# Mutating a nanobody against a Vibrio DUF1311 protein

Target, a DUF1311 domain-containing protein from the Vibrio harveyi group (possibly a single domain of it): MDDPKELTSIKEALVMQNLLSKGSSYVCKETAFQRCFGFDSTRKCEQALEPYTKSCQSLMAREIKKQKDKFDSKDALKNAFLFYTGCLMGTYAEENHFERTEVLQCMKSK

Starting nanobody (VHH), 124 residues: DVQLVESGGGLVHPGGSLRLSCAASGRDVDKYIMGWFRQAPGKDREFVAAISASGRNTYYADSVQGRFTISRDNDKNSVYLQMNSLKPEDTAVYYCAATIDWLLIEEVDAYGYWGRGTQVTVSS

Co-folded model of the target and the binder:
Amino acid sequence: MDDPKELTSIKEALVMQNLLSKGSSYVCKETAFQRCFGFDSTRKCEQALEPYTKSCQSLMAREIKKQKDKFDSKDALKNAFLFYTGCLMGTYAEENHFERTEVLQCMKSK
Amino acid sequence: DVQLVESGGGLVHPGGSLRLSCAASGRDVDKYIMGWFRQAPGKDREFVAAISASGRNTYYADSVQGRFTISRDNDKNSVYLQMNSLKPEDTAVYYCAATIDWLLIEEVDAYGYWGRGTQVTVSS
């Protein structure tokens, strides 16, 4: 009989790989993200974030290795996704001159 | 892997100035948000300042706003904290740190890379 921990770990790795293969799709599906950055569709959001996905995925992978305890728990997938999201949002906002405080206030308002 | 080394700490009288430096090395260092944190004896590590990867945007704790200035030089992979009008309550070990988490730049837990710290003492 298979080890439940090992099966859970394998499933989490496969889910993470699938999330990363979708680039920015899961980030861009958030309605608040589209609204606050002025995207009128998920596709346009994905197109705008595409230049940053490989860099943010690489940086996220490096951070996961550095902070194993933070990312080696039942919340590992959530924490990695949030870190990836922060990288994408920050890189896009910097390149397009969005003000951080205004974006964060917008994200909270709805 | 990113490595961070602080320098420039020391003893200074109240009202004086110090400039801290953080030398960063490693792949893609220029893609990191860089922060300064400090830890006074018996207290938790607290946010001081952060600067975006491009250097275009800066963020400060209320307690240092107007007195401290963070800057970076991506050609030298260095980050600086100019500290003016120093007060005894600024006495602490100052740490340089790096993150890519734009959403949580004030949070210690967002930073995965840390220097060993440099002591700043403001005393008569």

Every structure and outcome here was computed, and none was measured. Residues are numbered sequentially along each chain, without an antibody numbering scheme.

## The site

The nanobody sat on a mostly helical surface, with nonpolar residues at its center and charged ones around the edge. From the binder's CDR3, I100 lay against target L59, F83 and C87, while W102 and L103 covered the target's G86, M89, G90, A93 and V103. Target R100 formed hydrogen bonds with the backbone of this loop and a salt bridge with binder E106. The end of the loop reached target E63, K66 and K70.

CDR1 faced target L59 and R62. In CDR2, binder S52, S54, R56 and N57 gathered around target E94. This starting nanobody was the first working design.

## Variant 1: W102Y/D109L

Introducing W102Y/D109L gave much looser predicted binding. Binder W102 had spread over target M89, G90, A93, R100 and V103, and the backbone of binder D109 had hydrogen-bonded to target K70. The variant could not be placed reliably, so its contacts were unknown. Tyrosine may cover the nonpolar patch less well than tryptophan, and leucine removed a negative charge near a lysine. Either could have mattered, and the working design was kept.

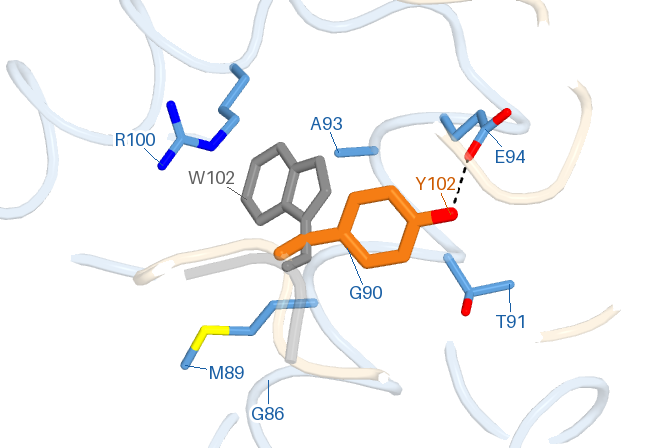
W102Y beside target M89, G90, A93 and R100, with the old side chain in gray, the new one in orange and target residues in blue. Throughout, dashed lines are the polar contacts of just the one model drawn; only those that persist from model to model count as bonds in the text.

## Variant 2: I105A/D109E

Versus the working design, I105A/D109E was predicted to be the weaker binder. Binder I105 had rested against target R100, which alanine only grazed. E109 preserved both the negative charge and the backbone hydrogen bond to target K70. Lost packing against the arginine was therefore the more visible explanation, although neither mutation was tried alone. Both were dropped.

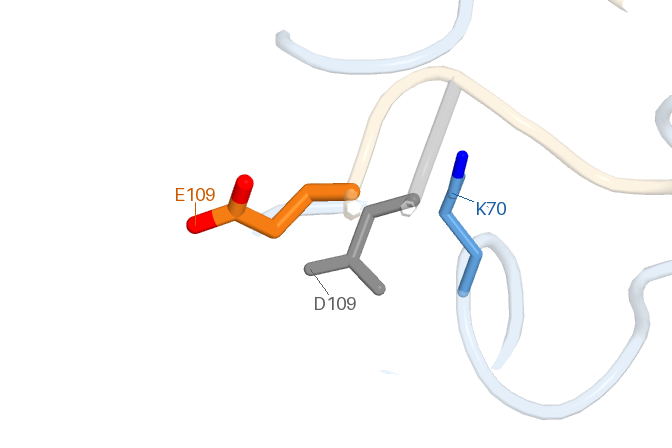
D109E next to target K70.

## Variant 3: Y32Q/I100V

Relative to the working design, Y32Q/I100V was expected to bind far worse. Binder Y32 had touched target L59 and hydrogen-bonded to R62, while binder I100 had nestled among target L59, F83 and C87. No dependable pose emerged. Valine is one carbon shorter than isoleucine and may have underfilled that space, but the glutamine's share of the loss was unknown. The pair was discarded.

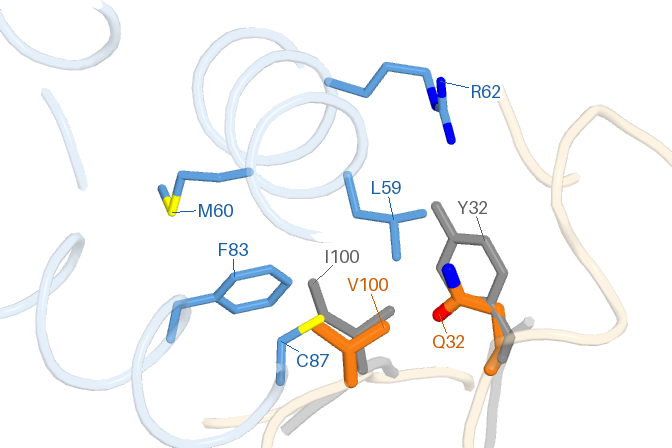
I100V and Y32Q with target L59, M60, R62, F83 and C87.

## Variant 4: I100W/G112E

Modelled binding strength for I100W/G112E was far lower than for the working design, and the placement became uncertain. Tryptophan may have been too bulky for the space that binder I100 occupied. Binder G112 had hydrogen-bonded through its backbone to target E63, so glutamate there could also have brought like charges together. Neither was retained.

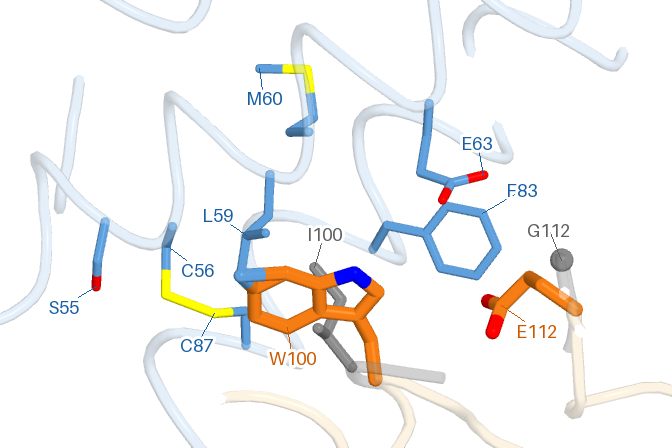
I100W and G112E near target L59, M60, E63, F83 and C87.

## Variant 5: Y59N/W102Y

For Y59N/W102Y, predicted affinity fell sharply relative to the working design. Binder Y59 and W102 had both lain against target R100, and aromatic rings suit arginine because they can stack with its flat, charged end. This variant removed one ring and shrank the other, and it had no trustworthy pose. W102Y had now appeared in two large losses, which cast suspicion on it without isolating it. The starting sequence stayed in place.

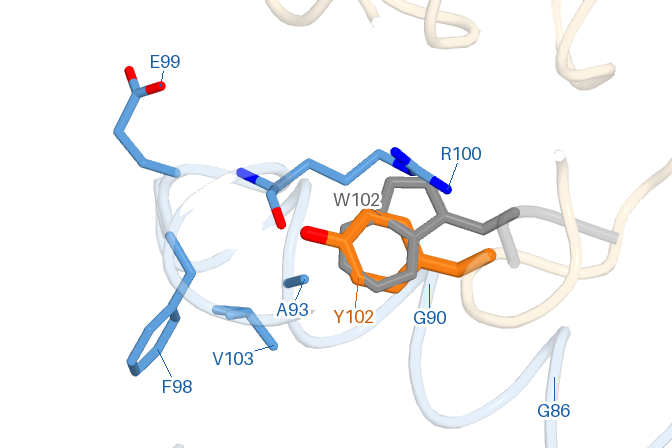
W102Y among target G90, A93, R100 and V103.

## Variant 6: R27I/Y113F

With R27I/Y113F introduced, computed binding was much looser. Binder R27 had made a backbone hydrogen bond to target R62, despite their like charges, and binder Y113 had leaned on target K66. Removing a possible repulsion and a hydroxyl group looked mild chemically, yet the complex no longer had a well-defined arrangement. The old contacts did not explain so large a loss. Both mutations were set aside.

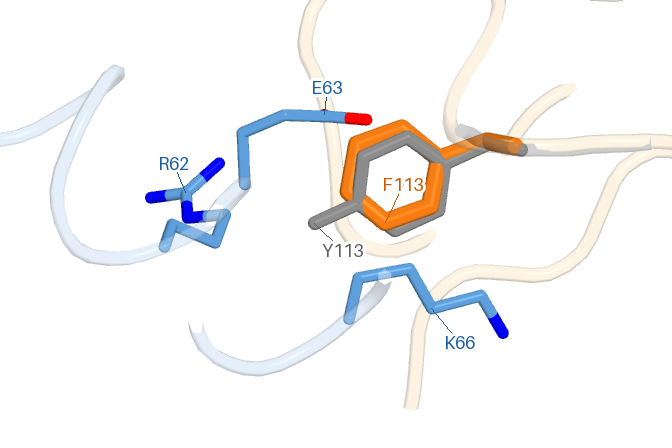
Y113F near target R62, E63 and K66, with the variant laid onto the earlier design's pose.

## Variant 7: L103A/D109N

Versus the working design, L103A/D109N was the stronger binder in the model. Binder A103 gave up the leucine's contact with target G86 and M89 but held the backbone hydrogen bond to target R100. Binder N109 lost the bond to target K70 and only brushed F83. Binder R56 also left target H97. These changes were mostly losses, so the contacts did not account for the gain. The variant became the working design, carrying both mutations.

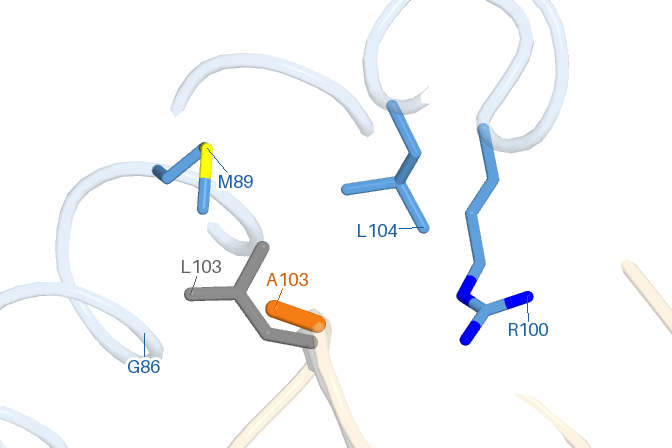
L103A beside target G86, M89, R100 and L104.

## Variant 8: T99R/Y113F

Relative to the new working design, T99R/Y113F was predicted to bind far worse and lacked a reliable pose. Binder T99 had made no consistent target contact, but a long, charged arginine at the base of CDR3 might have disturbed the loop. Y113F again altered the ring that lay against target K66. Its recurrence hinted that the hydroxyl mattered, though its partner could have been responsible each time. Neither mutation was kept.

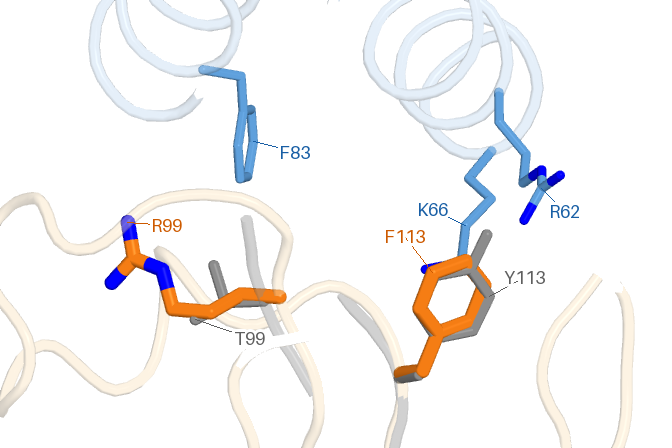
Y113F and T99R near target R62, K66 and F83, with the variant laid onto the earlier design's pose.

## Variant 9: Y32F/G112L

Predicted binding strength for Y32F/G112L was much lower than for the working design. Binder F32 touched target E63 in place of the tyrosine's contacts with L59 and R62. Binder G112 had only skimmed target E63 and K66, whereas L112 pressed against E63 and F83 and made a backbone hydrogen bond to Q67. Binder D1 gained a salt bridge with target K66, and binder Y113 a hydrogen bond to target E63.

The added contacts did not translate into a better prediction. One possible reason was that nonpolar groups now crowded the charged E63. The working design was unchanged.

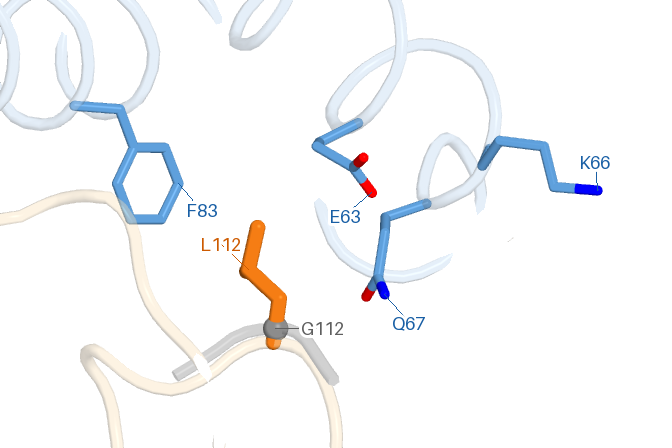
G112L among target E63, K66, Q67 and F83.

## Variant 10: S52N/A103L

For S52N/A103L, modelled affinity dropped steeply relative to the working design. Restoring binder L103 recovered the packing against target G86 and M89 and kept the backbone bond to R100. Binder N52 still touched target E94 but lost the serine's hydrogen bond. That loss was the likelier cause, since a short hydroxyl side chain may fit this carboxylate better than a longer amide. The pair was not carried forward.

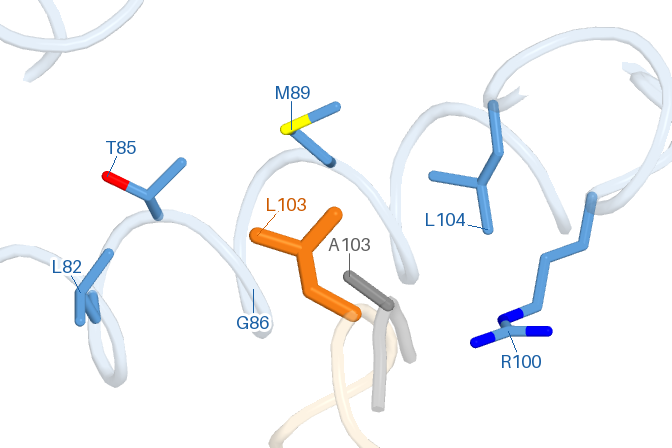
A103L with target T85, G86, M89 and R100.

## Variant 11: I100F/Y113G

Introducing I100F/Y113G led to far looser predicted binding, with no settled pose. In the working design, binder I100 lay against target L59, F83 and C87 and shared a backbone-to-backbone hydrogen bond with C87. A rigid phenyl ring may not have fitted so close to the helix, while glycine at binder position 113 removed the side chain that met target K66. Smaller and larger replacements for I100 had now all fared badly, always alongside another mutation. Both changes were dropped.

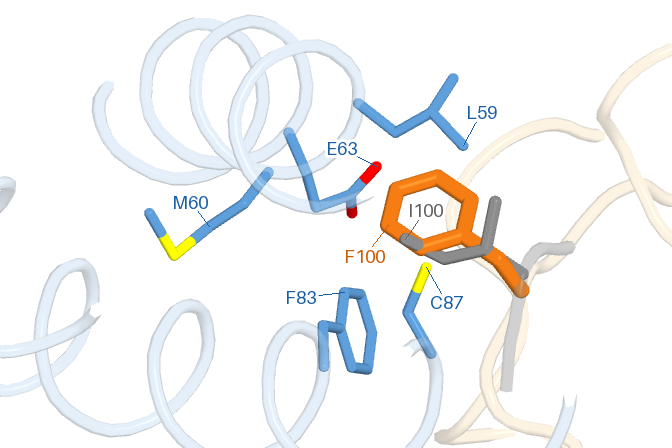
I100F beside target L59, M60, E63, F83 and C87.

## Variant 12: R27H/D101Y

Versus the working design, R27H/D101Y was expected to be a much weaker binder. Binder R27 had bonded through its backbone to target R62, and binder D101 had touched target F83. Tyrosine might seem a natural partner for phenylalanine, but its bulk may have been hard to accommodate. The variant's position was too uncertain to check this or to judge the histidine, and it was discarded.

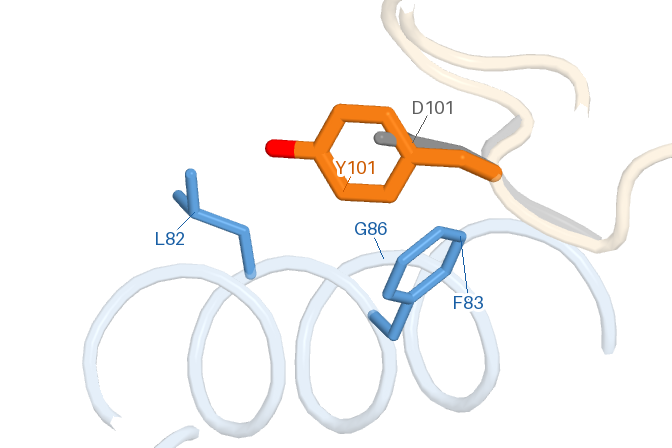
D101Y near target L82, F83 and G86.

## Variant 13: D101N/A103L

Relative to the working design, D101N/A103L was predicted to bind better. Binder N101 stayed against target F83, keeping roughly the aspartate's shape without its charge, which plausibly suited a nonpolar neighbor. Binder L103 covered target T85, G86 and M89 and retained its backbone bond to R100. Either could have contributed. The result also strengthened the suspicion that S52N had caused the loss in variant 10. This became the working design, differing from the start by D101N/D109N.

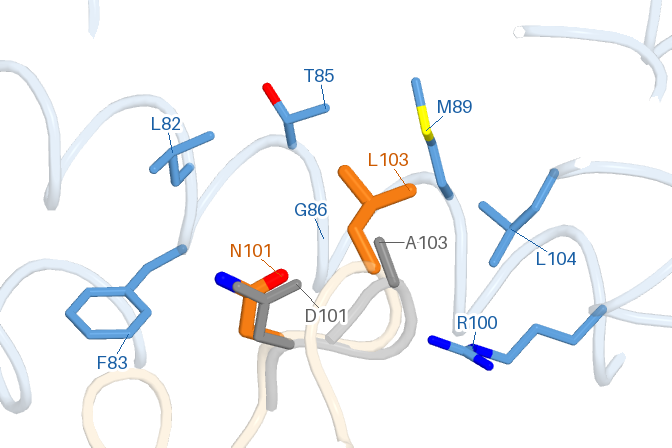
A103L and D101N with target F83, T85, G86, M89 and R100.

## Variant 14: L104A/A110G

Computed binding strength for L104A/A110G was about level with the working design. Binder L104 had only grazed target L82 and R100, and alanine still grazed R100. Binder position 110 lightly touched target F83 before and after.

Elsewhere, binder D1 gained a salt bridge to target R62 and binder G112 a backbone bond to target K66. Binder S54 lost its bond to target E94, while binder I100 and L103 drew away from target E63 and T85, respectively. The trimmed side chains seemed peripheral, and the other shifts may have balanced out. The working design was retained.

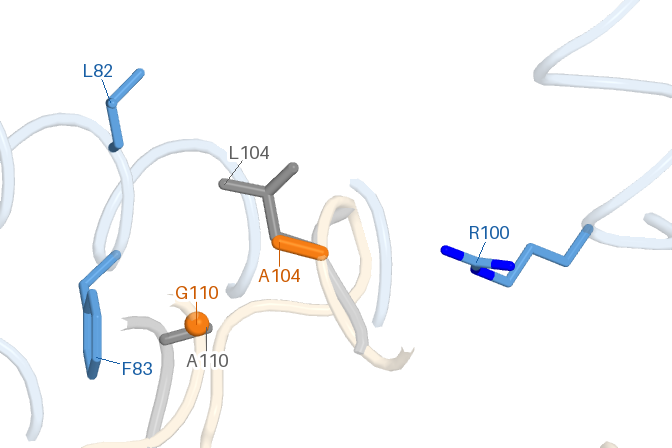
L104A and A110G near target L82, F83 and R100.

## Variant 15: N101L/N109Q

For N101L/N109Q, predicted affinity fell relative to the working design. Binder L101 reached target L82 as well as F83, while Q109 lost the asparagine's faint contacts with target Q67 and F83. Binder D1 gained a salt bridge with target R62.

In the center, binder I100 lost its backbone bond to target C87, and binder L103 moved from target T85 and G86 to target L104. The bulkier residue at 101 may have displaced the loop, costing more than its extra packing returned. Neither mutation was adopted.

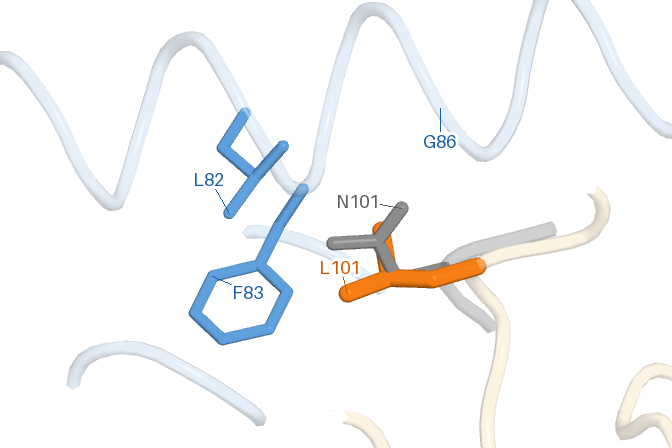
N101L beside target L82, F83 and G86.

## Variant 16: Y32R/N109D

Introducing Y32R/N109D gave tighter predicted binding. Binder Y32 had rested on target L59, whereas R32 only brushed L59, R62 and E63. Restoring binder D109 brought back the backbone hydrogen bond to target K70. Binder D28 gained contact with target L59 and binder I100 with target M60, while binder R27 lost its backbone bond to target R62.

Arginine may have complemented the nearby E63, though no salt bridge appeared. The gain could also have come from D109 or the repacking. This variant became the working design.

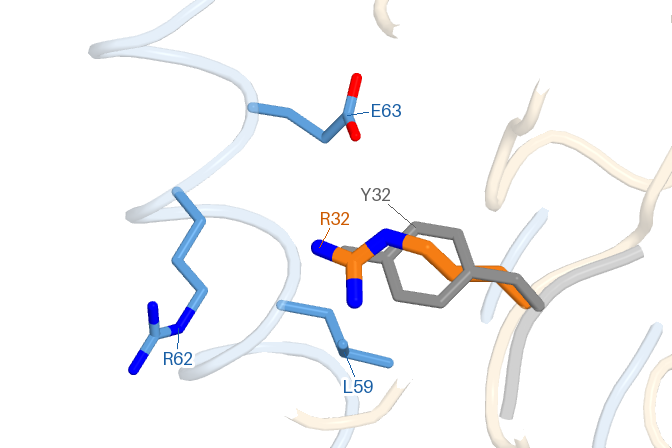
Y32R near target L59, R62 and E63.

## The final design

Variant 16 was the best overall. Positions 103 and 109 had returned to their original residues, leaving Y32R/D101N as the only differences from the start. It was predicted to bind far better than the starting nanobody, with a confidently modelled interface.

Final sequence: DVQLVESGGGLVHPGGSLRLSCAASGRDVDKRIMGWFRQAPGKDREFVAAISASGRNTYYADSVQGRFTISRDNDKNSVYLQMNSLKPEDTAVYYCAATINWLLIEEVDAYGYWGRGTQVTVSS

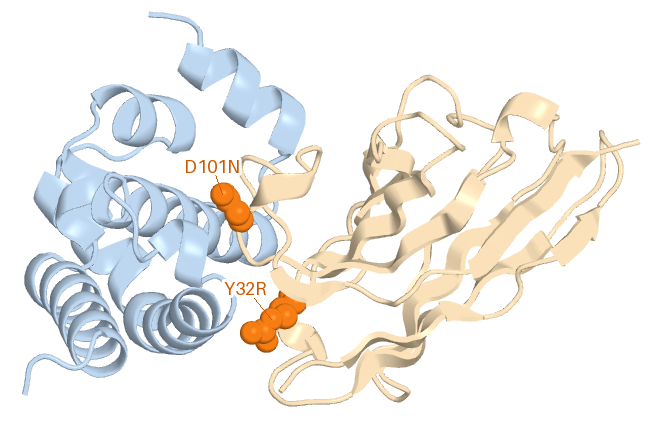
The whole final complex, with the target in pale blue, the binder in pale orange and side chains that differ from the start as orange spheres.

## What the predictions favor

Mutations came in pairs, so preferences at single positions remain inferences. The predictions favored a closely fitted CDR3 core: isoleucine at binder position 100 against target L59, M60 and C87, a compact, neutral asparagine at 101 beside target F83, and tryptophan at 102 over target M89, G90, A93 and V103. Leucine at binder position 103 covered target T85, G86 and M89, although alanine also appeared in an improved design.

Around that core, the favored designs enclosed target R100 with binder Y59, I105, E106 and the backbone of residues 102 and 103. They met target E94 with hydrogen-bond donors from CDR2, including binder S52, and target K66 with binder Y113. Arginine at binder position 32 and aspartate at 109 were favored together, while binder positions 104 and 110 tolerated smaller residues.

The predictions argued against resizing binder I100, shrinking W102 or I105, adding bulk at 52, 101 or 112, and replacing R27 or Y113. They favored preserving the fit of the central loop and its backbone hydrogen bonds over adding contacts at the edge.